Side-chain replacements in a nanobody against an AlpA family regulator

An arginine in a loop near the N terminus, long and positively charged, was the most distinctive residue of a site that also took in helices and strands. The target was an AlpA family transcriptional regulator from Micromonosporaceae.

Target sequence: MSHDPLTGAYGRDVKLMGAHEIRMRLGGISRQRVYAITSHRSFPAPIAELQQGNVWLAEDVERWVREHRPELADEE

Starting nanobody: QVQLQESGGGLVQPGGSLRLSCAASGFTFSSNNMYWVRQAPEKGLEWVSTISPDGNTKYYKDSVKGRFTVSRDNAKNTLYLQMNSLKPEDAAQYYCAKITETPTYSGGGPEYYLYRGQGTQVTVSS

Predicted complex (target, then binder):
């Protein structure tokens, strides 16, 4: 957890991903492909719906990547 | 400036109940989706529940559906989580949260972050 009330500079505690960010994370896949992936029962549930679509916790997506696309995991 | 303060955690036995509260200030509470997330020591952050601004649409992680109920009181700027039939797997630090977006460069669109409070600990003895 961020530890400073003025932490706007680094106070973003939990990064989120939309479909675009997931597409980039998976190697620039198409919108059709990401829709199929994010609709599959093994993919984590979204936490929110925004104007531009569903939103997921980045940690959930990364866990899914480690389990299903290990060649992309932890490129660090 | 956004402030979220969780309370109501504690130690319960399996099958027990707890009610968490979250006092919100520094933003228009009634215009925001609100979220409960949790984190256990060896796990990443886990989404638990979402409630719409008017309180009429509620979403739950499958593993808590039927056992947890999210609610809000917009007159009191307070979010609640009623947790029933608690299991050892529910033990975690529980956080009240909202989504915050950052300004963007024209090429990237907004980035979204989950702003959360300090959390309240829920411990379930096995």
């Amino acid at each position: 957890m961020s530890h400073d009330p003025l932490t706007g500079a680094y106070g973003r505690d939990v990064k989120l991903m939309g479909a675009h960010e997931i597409r980039m994370r998976l190697g620039g896949i198409s919108r059709q492909r990401v829709y199929a992936i994010t609709s599959h029962r093994s993919f984590p549930a979204p936490i929110a719906e925004l104007q531009q679509g569903n939103v997921w916790l980045a940690e959930d997506v990364e866990r899914w990547v480690r389990e299903h696309r290990p060649e992309l995991a932890d490129e660090e | 400036q956004v402030q979220l303060q969780e309370s109501g955690g504690g130690l319960v036995q399996p099958g027990g109940s707890l009610r968490l509260s979250c006092a919100a200030s520094g933003f228009t509470f009634s215009s925001n989706n609100m979220y409960w997330v949790r984190q256990a020591p060896e796990k990443g952050l886990e989404w638990v529940s979402t409630i719409s601004p008017d309180g009429n649409t509620k979403y739950y992680k499958d593993s808590v559906k039927g056992r947890f109920t999210v609610s809000r009181d917009n007159a009191k700027n307070t979010l609640y989580l009623q947790m029933n039939s608690l299991k050892p797997e529910d033990a975690a630090q529980y956080y009240c949260a909202k989504i915050t977006e950052t300004p963007t460069y024209s090429g990237g669109g907004p980035e979204y972050y989950l702003y959360r409070g300090q959390g309240t600990q829920v411990t379930v003895s096995s």

All structures and binding effects described here came from prediction, not from experiment. Each round altered the best design so far, called the reference. Numbering ran sequentially along each chain, without an antibody scheme, and residues not marked as the target's belonged to the binder.

Round 1 changed threonine 100 to tyrosine in CDR3. The starting design had no reliable pose, so Thr100 had no assignable contacts. In silico, the replacement raised affinity, and the variant became the reference. Tyr100 lay against target Asp13 and hydrogen-bonded to it, probably helped by its longer reach.

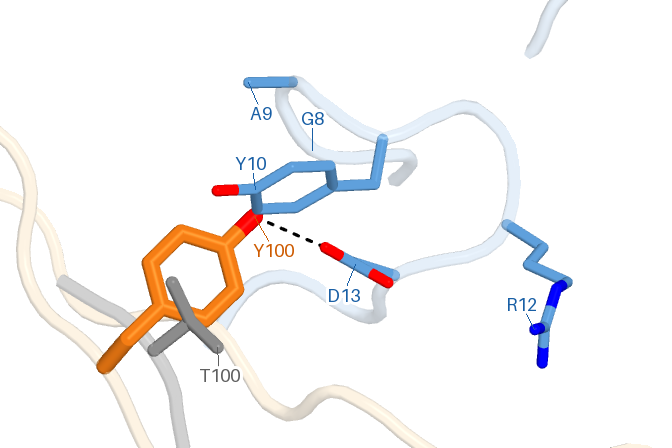
Threonine 100 to tyrosine, with the old side chain in gray, the new one in orange and target residues, including Arg12 and Asp13, in blue. Only one of the repeated predictions is pictured each time, with dashes for its possible hydrogen bonds; some don't hold up in repeat predictions, and the text doesn't count them.

Round 2 changed isoleucine 99 to tryptophan, glutamate 111 to isoleucine, tyrosine 113 to methionine and leucine 114 to valine, all in CDR3. Ile99 and Leu114 had rested on target Leu16, and Leu114 had shared a backbone hydrogen bond with target Val14. Glu111 had grazed target Lys15, while Tyr113 had lain against target Gly8 and Lys15. The variant was predicted to bind far less avidly than the reference. No dependable pose emerged, and no single replacement could be blamed.

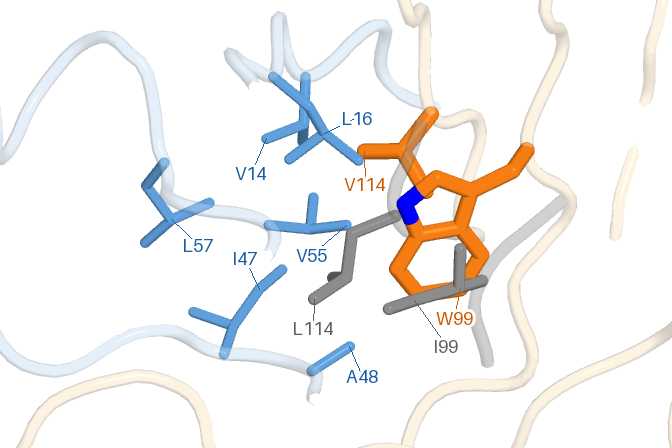
Leucine 114 to valine and isoleucine 99 to tryptophan, with target Val14, Leu16 and Ile47.

Round 3 changed only leucine 114 to glycine, at the position contacting target Val14 and Leu16. The thing to know about this replacement was that it greatly weakened the predicted interaction. The binder had no settled placement, perhaps because this version of the loop needed leucine's nonpolar contact.

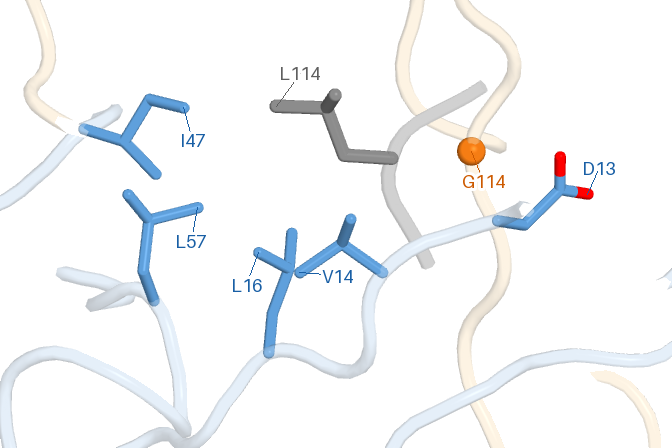
Leucine 114 to glycine, overlaid on the earlier pose, with target Val14 and Leu16.

Round 4 changed leucine 114 to isoleucine, again beside target Val14 and Leu16. According to the prediction, this made the binder much worse at holding the target. The pose was again uncertain. Isoleucine matches leucine in size but branches nearer the backbone, so shape seemed to matter as well as hydrophobicity.

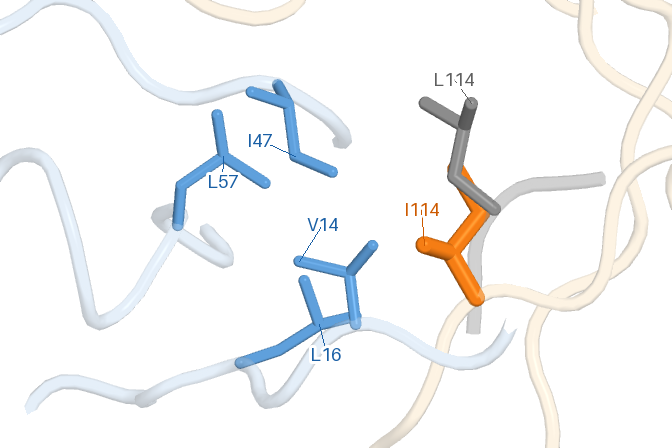
Leucine 114 to isoleucine, with target Val14, Leu16 and Ile47.

Round 5 changed tyrosine 35 to phenylalanine in CDR1, along with glycine 109 to aspartate, glutamate 111 to arginine and leucine 114 to glycine. Tyr35 had pressed against target Ile47 and Ala48, and Gly109 had lacked a consistent partner. Glu111 had brushed target Lys15, and Leu114 had contacted target Val14 and Leu16. In silico, the combination raised affinity greatly, and all four replacements entered the reference.

The pose shifted. Phe35 met target Val14 and Ile47, Asp109 grazed target His20, Arg111 grazed target Glu21, and Gly114 kept the backbone bond to target Val14. Thr50 settled against target Ile47, and the backbones of framework Leu45 and Arg116 gained hydrogen bonds to target Arg63 and Arg12, respectively. Tyr100 left target Asp13, and Tyr112 lost a backbone bond to target Leu16. No replacement could take sole credit, but since Gly114 had fared badly alone, its effect evidently depended on its companions.

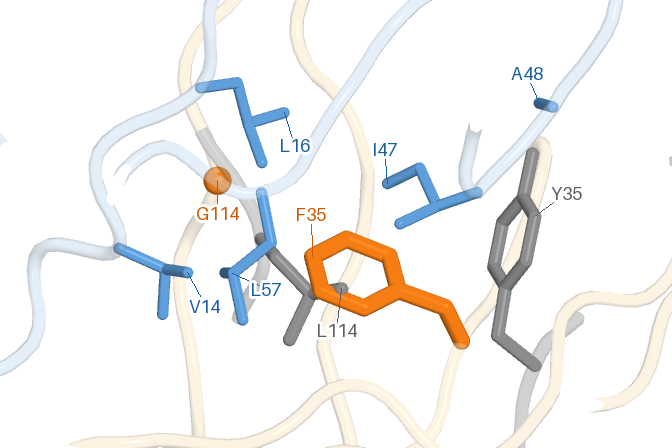
Leucine 114 to glycine and tyrosine 35 to phenylalanine, with target Val14, Leu16 and Ile47.

Round 6 changed tyrosine 115 to aspartate in CDR3, where the ring had lain against target Ala9 and Arg12. The variant was expected to bind far less avidly than the reference. It had no reliable pose, suggesting that a negative charge near the target's arginine could not substitute for a broad aromatic surface.

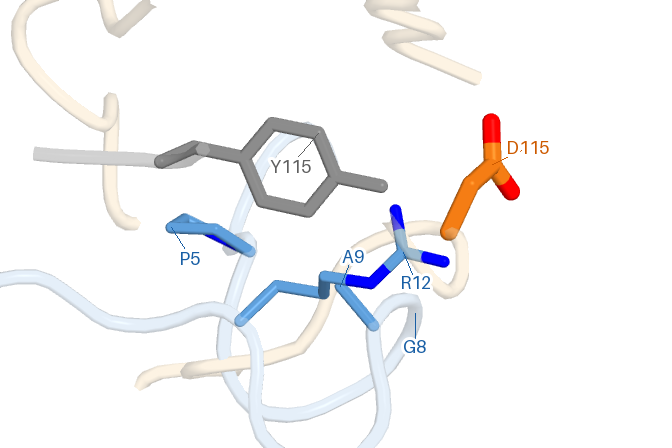
Tyrosine 115 to aspartate, overlaid on the earlier pose, with target Ala9 and Arg12.

Round 7 changed phenylalanine 35 to tyrosine, tyrosine 100 to threonine, tyrosine 112 to lysine and tyrosine 113 to leucine. Phe35 had touched target Val14 and Ile47, while Tyr100 had lacked a steady contact. Tyr112 had covered target Leu16, Leu50 and Val55, and Tyr113 had skimmed target Val14 and Leu16. The main point about this set was that it sharply weakened the modelled interaction. No clear pose remained. A charged lysine facing three nonpolar side chains was a plausible cause, though it was not tested alone.

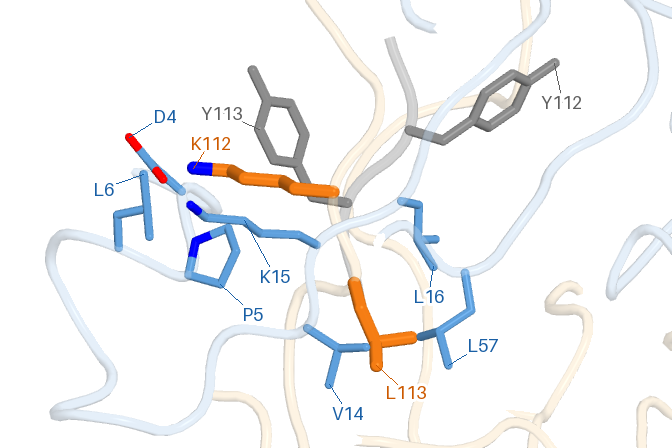
Tyrosine 112 to lysine and tyrosine 113 to leucine, overlaid on the earlier pose, with target Val14, Lys15 and Leu16.

Round 8 changed tyrosine 100 to valine and glycine 114 to phenylalanine. Only Gly114 had held a steady contact, its backbone bond to target Val14. According to the prediction, the pair made the binder much worse at holding the target. Val100 found no lasting partner, while Phe114 leaned on target Val14 and Leu16 without that bond. The pose shifted, and the framework bonds to target Arg12 and Arg63 disappeared, possibly because the ring pushed the chains out of register.

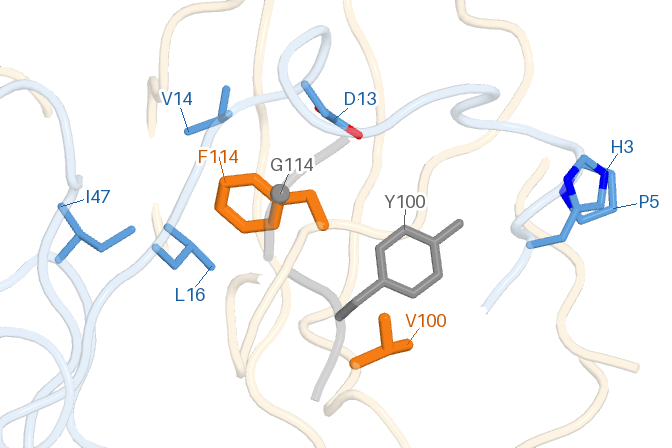
Glycine 114 to phenylalanine and tyrosine 100 to valine, with target Asp13, Val14 and Leu16.

Round 9 changed threonine 50 to phenylalanine in CDR2. Thr50 had rested on target Ile47 and hydrogen-bonded to its backbone. In silico, the replacement lowered affinity greatly. Phe50 touched target Ile47 and Ala48 but had no hydroxyl, and the added packing apparently did not repay the lost bond.

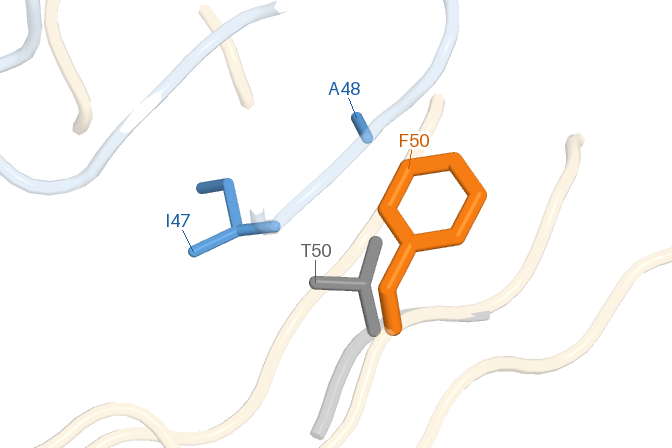
Threonine 50 to phenylalanine, with target Ile47 and Ala48.

Round 10 changed tyrosine 59 to leucine in CDR2 and tyrosine 100 to threonine. Tyr59 had lain against target Ala48 and Glu49, while Tyr100 had remained unengaged. The variant was predicted to bind more avidly than the reference and took its place. Leu59 lightly brushed target Pro46, Ile47 and Ala48, and Thr100 made no steady contact. The smaller leucine may have fitted more easily, but the contacts did not clearly explain the gain.

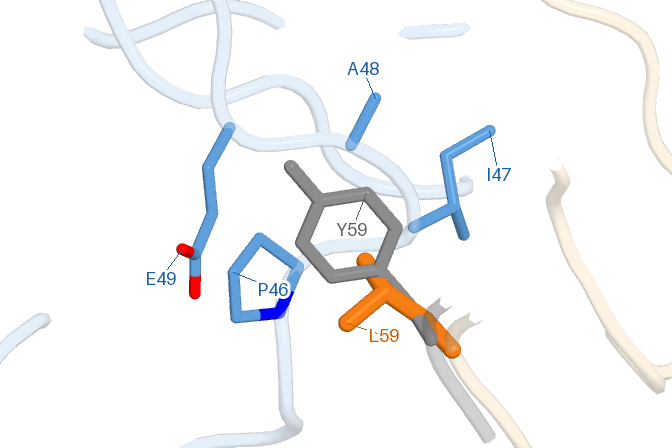
Tyrosine 59 to leucine, with target Pro46, Ile47, Ala48 and Glu49.

Round 11 changed leucine 59 to phenylalanine, tyrosine 112 to asparagine, tyrosine 113 to phenylalanine and glycine 114 to leucine. Leu59 had skimmed target Pro46 through Ala48, and Tyr112 had covered target Leu16, Leu50 and Val55. Tyr113 had grazed target Val14 and Leu16, with Gly114 bonded to the former. The thing to know was that the set greatly weakened the computed interaction.

In a different pose, Phe59 lay along target Pro46 through Glu49, Asn112 just reached target Asp13, and Phe113 had no stable partner. Leu114 met target Val14 and Leu16 without the backbone bond. Losing that bond and the Tyr112 ring probably outweighed the new packing.

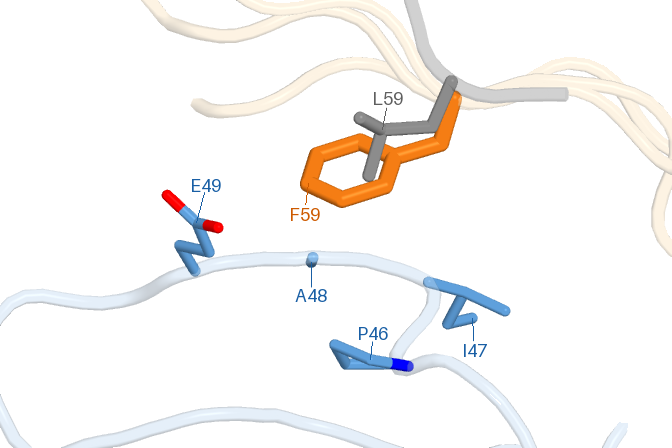
Leucine 59 to phenylalanine, with target Pro46 through Glu49.

Round 12 changed isoleucine 99 to arginine, where Ile99 had rested on target Leu16. According to the prediction, the binder became far worse at holding the target. It could not be placed reliably, probably because a long, charged side chain suited this nonpolar surface poorly.

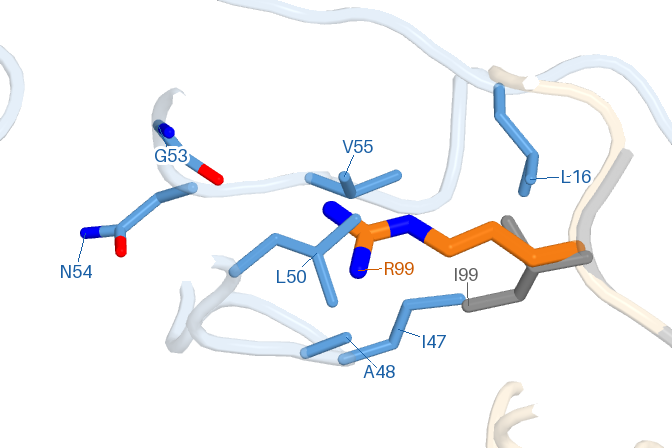
Isoleucine 99 to arginine, overlaid on the earlier pose, with target Leu16, Leu50 and Val55.

Round 13 changed leucine 59 to isoleucine and glycine 114 to threonine. Leu59 had brushed target Pro46 through Ala48, and Gly114 had bonded to target Val14. In silico, the pair lowered affinity steeply. Ile59 met target Ile47, and Thr114 hydrogen-bonded to target Asp13 instead. The shifted pose gained a bond from Asn33 to target Glu49 but lost the one from Leu45 to target Arg63. A side chain at binder position 114 again seemed to disturb this arrangement, although Ile59 may have contributed.

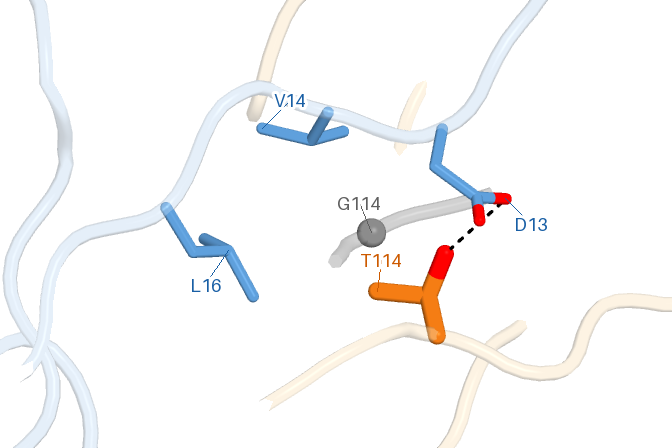
Glycine 114 to threonine, with target Asp13, Val14 and Leu16.

Round 14 changed threonine 50 to alanine and tyrosine 115 to glutamine. Thr50 had bonded to target Ile47, and Tyr115 had leaned on target Arg12. The variant was expected to bind much less avidly than the reference. No convincing pose was found, plausibly reflecting loss of the threonine hydroxyl, the ring or both.

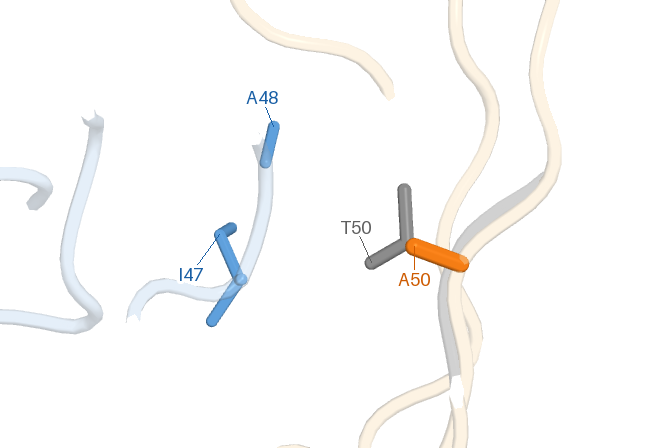
Threonine 50 to alanine, overlaid on the earlier pose, with target Ile47 and Ala48.

Round 15 changed proline 110 to tyrosine in CDR3, where Pro110 had sat against target Gln52. The point to note was that this severely weakened the predicted interaction. Tyr110 only grazed target Glu21, Arg116 lost its bonds to target Gly11 and Arg12, and Phe35 left target Val14. Proline's rigidity may have kept the loop in shape.

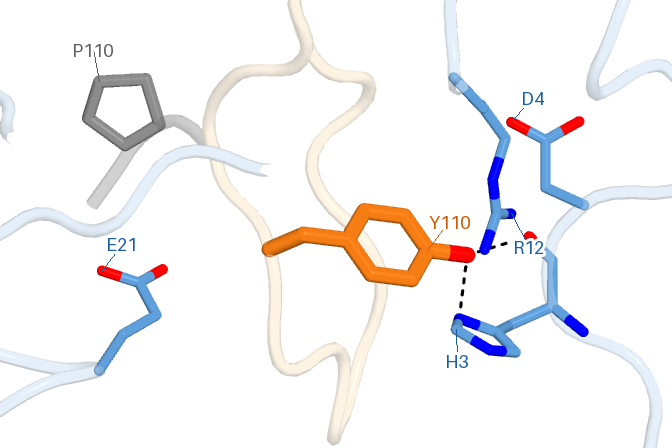
Proline 110 to tyrosine, with the old binder overlaid on the new pose and target Arg12 and Glu21 drawn.

Round 16 changed asparagine 33 to tyrosine in CDR1, leucine 59 to lysine, arginine 111 to histidine and glycine 114 to lysine. Asn33 had grazed target Leu50, and Leu59 had skimmed target Pro46 through Ala48. Arg111 had formed a salt bridge with target Glu21, and Gly114 had bonded to target Val14. According to the prediction, the set made the binder much worse at holding the target.

The binder sat differently, with Tyr33 and Lys59 bonding to the backbones of target Glu49 and Pro46, respectively. His111 had no steady contact, and Lys114 only brushed target Asp13, Val14 and Leu16. The new bonds apparently could not replace the salt bridge and backbone pairing.

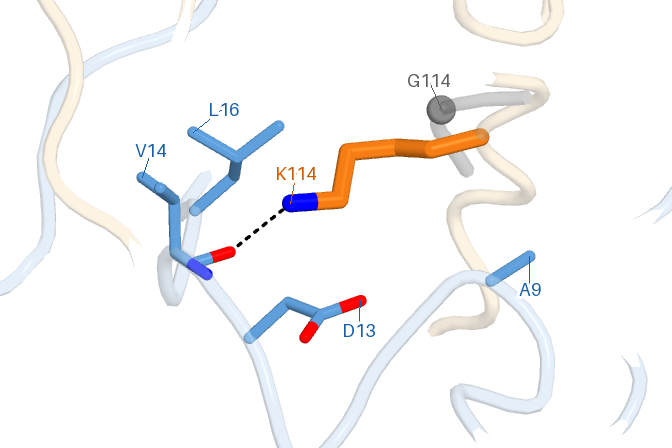
Glycine 114 to lysine, with the old binder overlaid on the new pose and target Asp13, Val14 and Leu16 drawn.

The best design overall came from round 10, with a well-defined modelled interface and far better predicted binding than the start. It carried Phe35, Leu59, Asp109, Arg111 and Gly114, while position 100 had returned to threonine.

Final nanobody: QVQLQESGGGLVQPGGSLRLSCAASGFTFSSNNMFWVRQAPEKGLEWVSTISPDGNTKLYKDSVKGRFTVSRDNAKNTLYLQMNSLKPEDAAQYYCAKITETPTYSGGDPRYYGYRGQGTQVTVSS

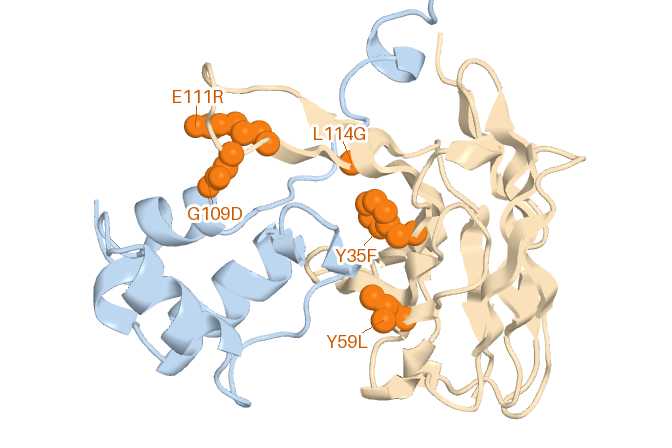
The whole final complex, with the target pale blue, the binder pale orange and side chains that differ from the start as orange spheres.

The predictions favored a binder that covered target Val14, Leu16, Ile47, Leu50, Val55 and Leu57 with nonpolar or aromatic side chains, supplied by Phe35, Leu45, Trp47, Ile99 and Tyr112. They also favored backbone pairing of Gly114 and Arg116 with target Val14 and Arg12. Around that core, they preferred the small hydroxyl side chain of Thr50 at target Ile47, the ring of Tyr115 on target Arg12, a rigid Pro110 and, less certainly, a positive Arg111 facing target Glu21. They argued against charge at binder position 99 and probably 112, loss of the ring at 115, bulk at 50 and, once this pose had formed, a side chain at 114.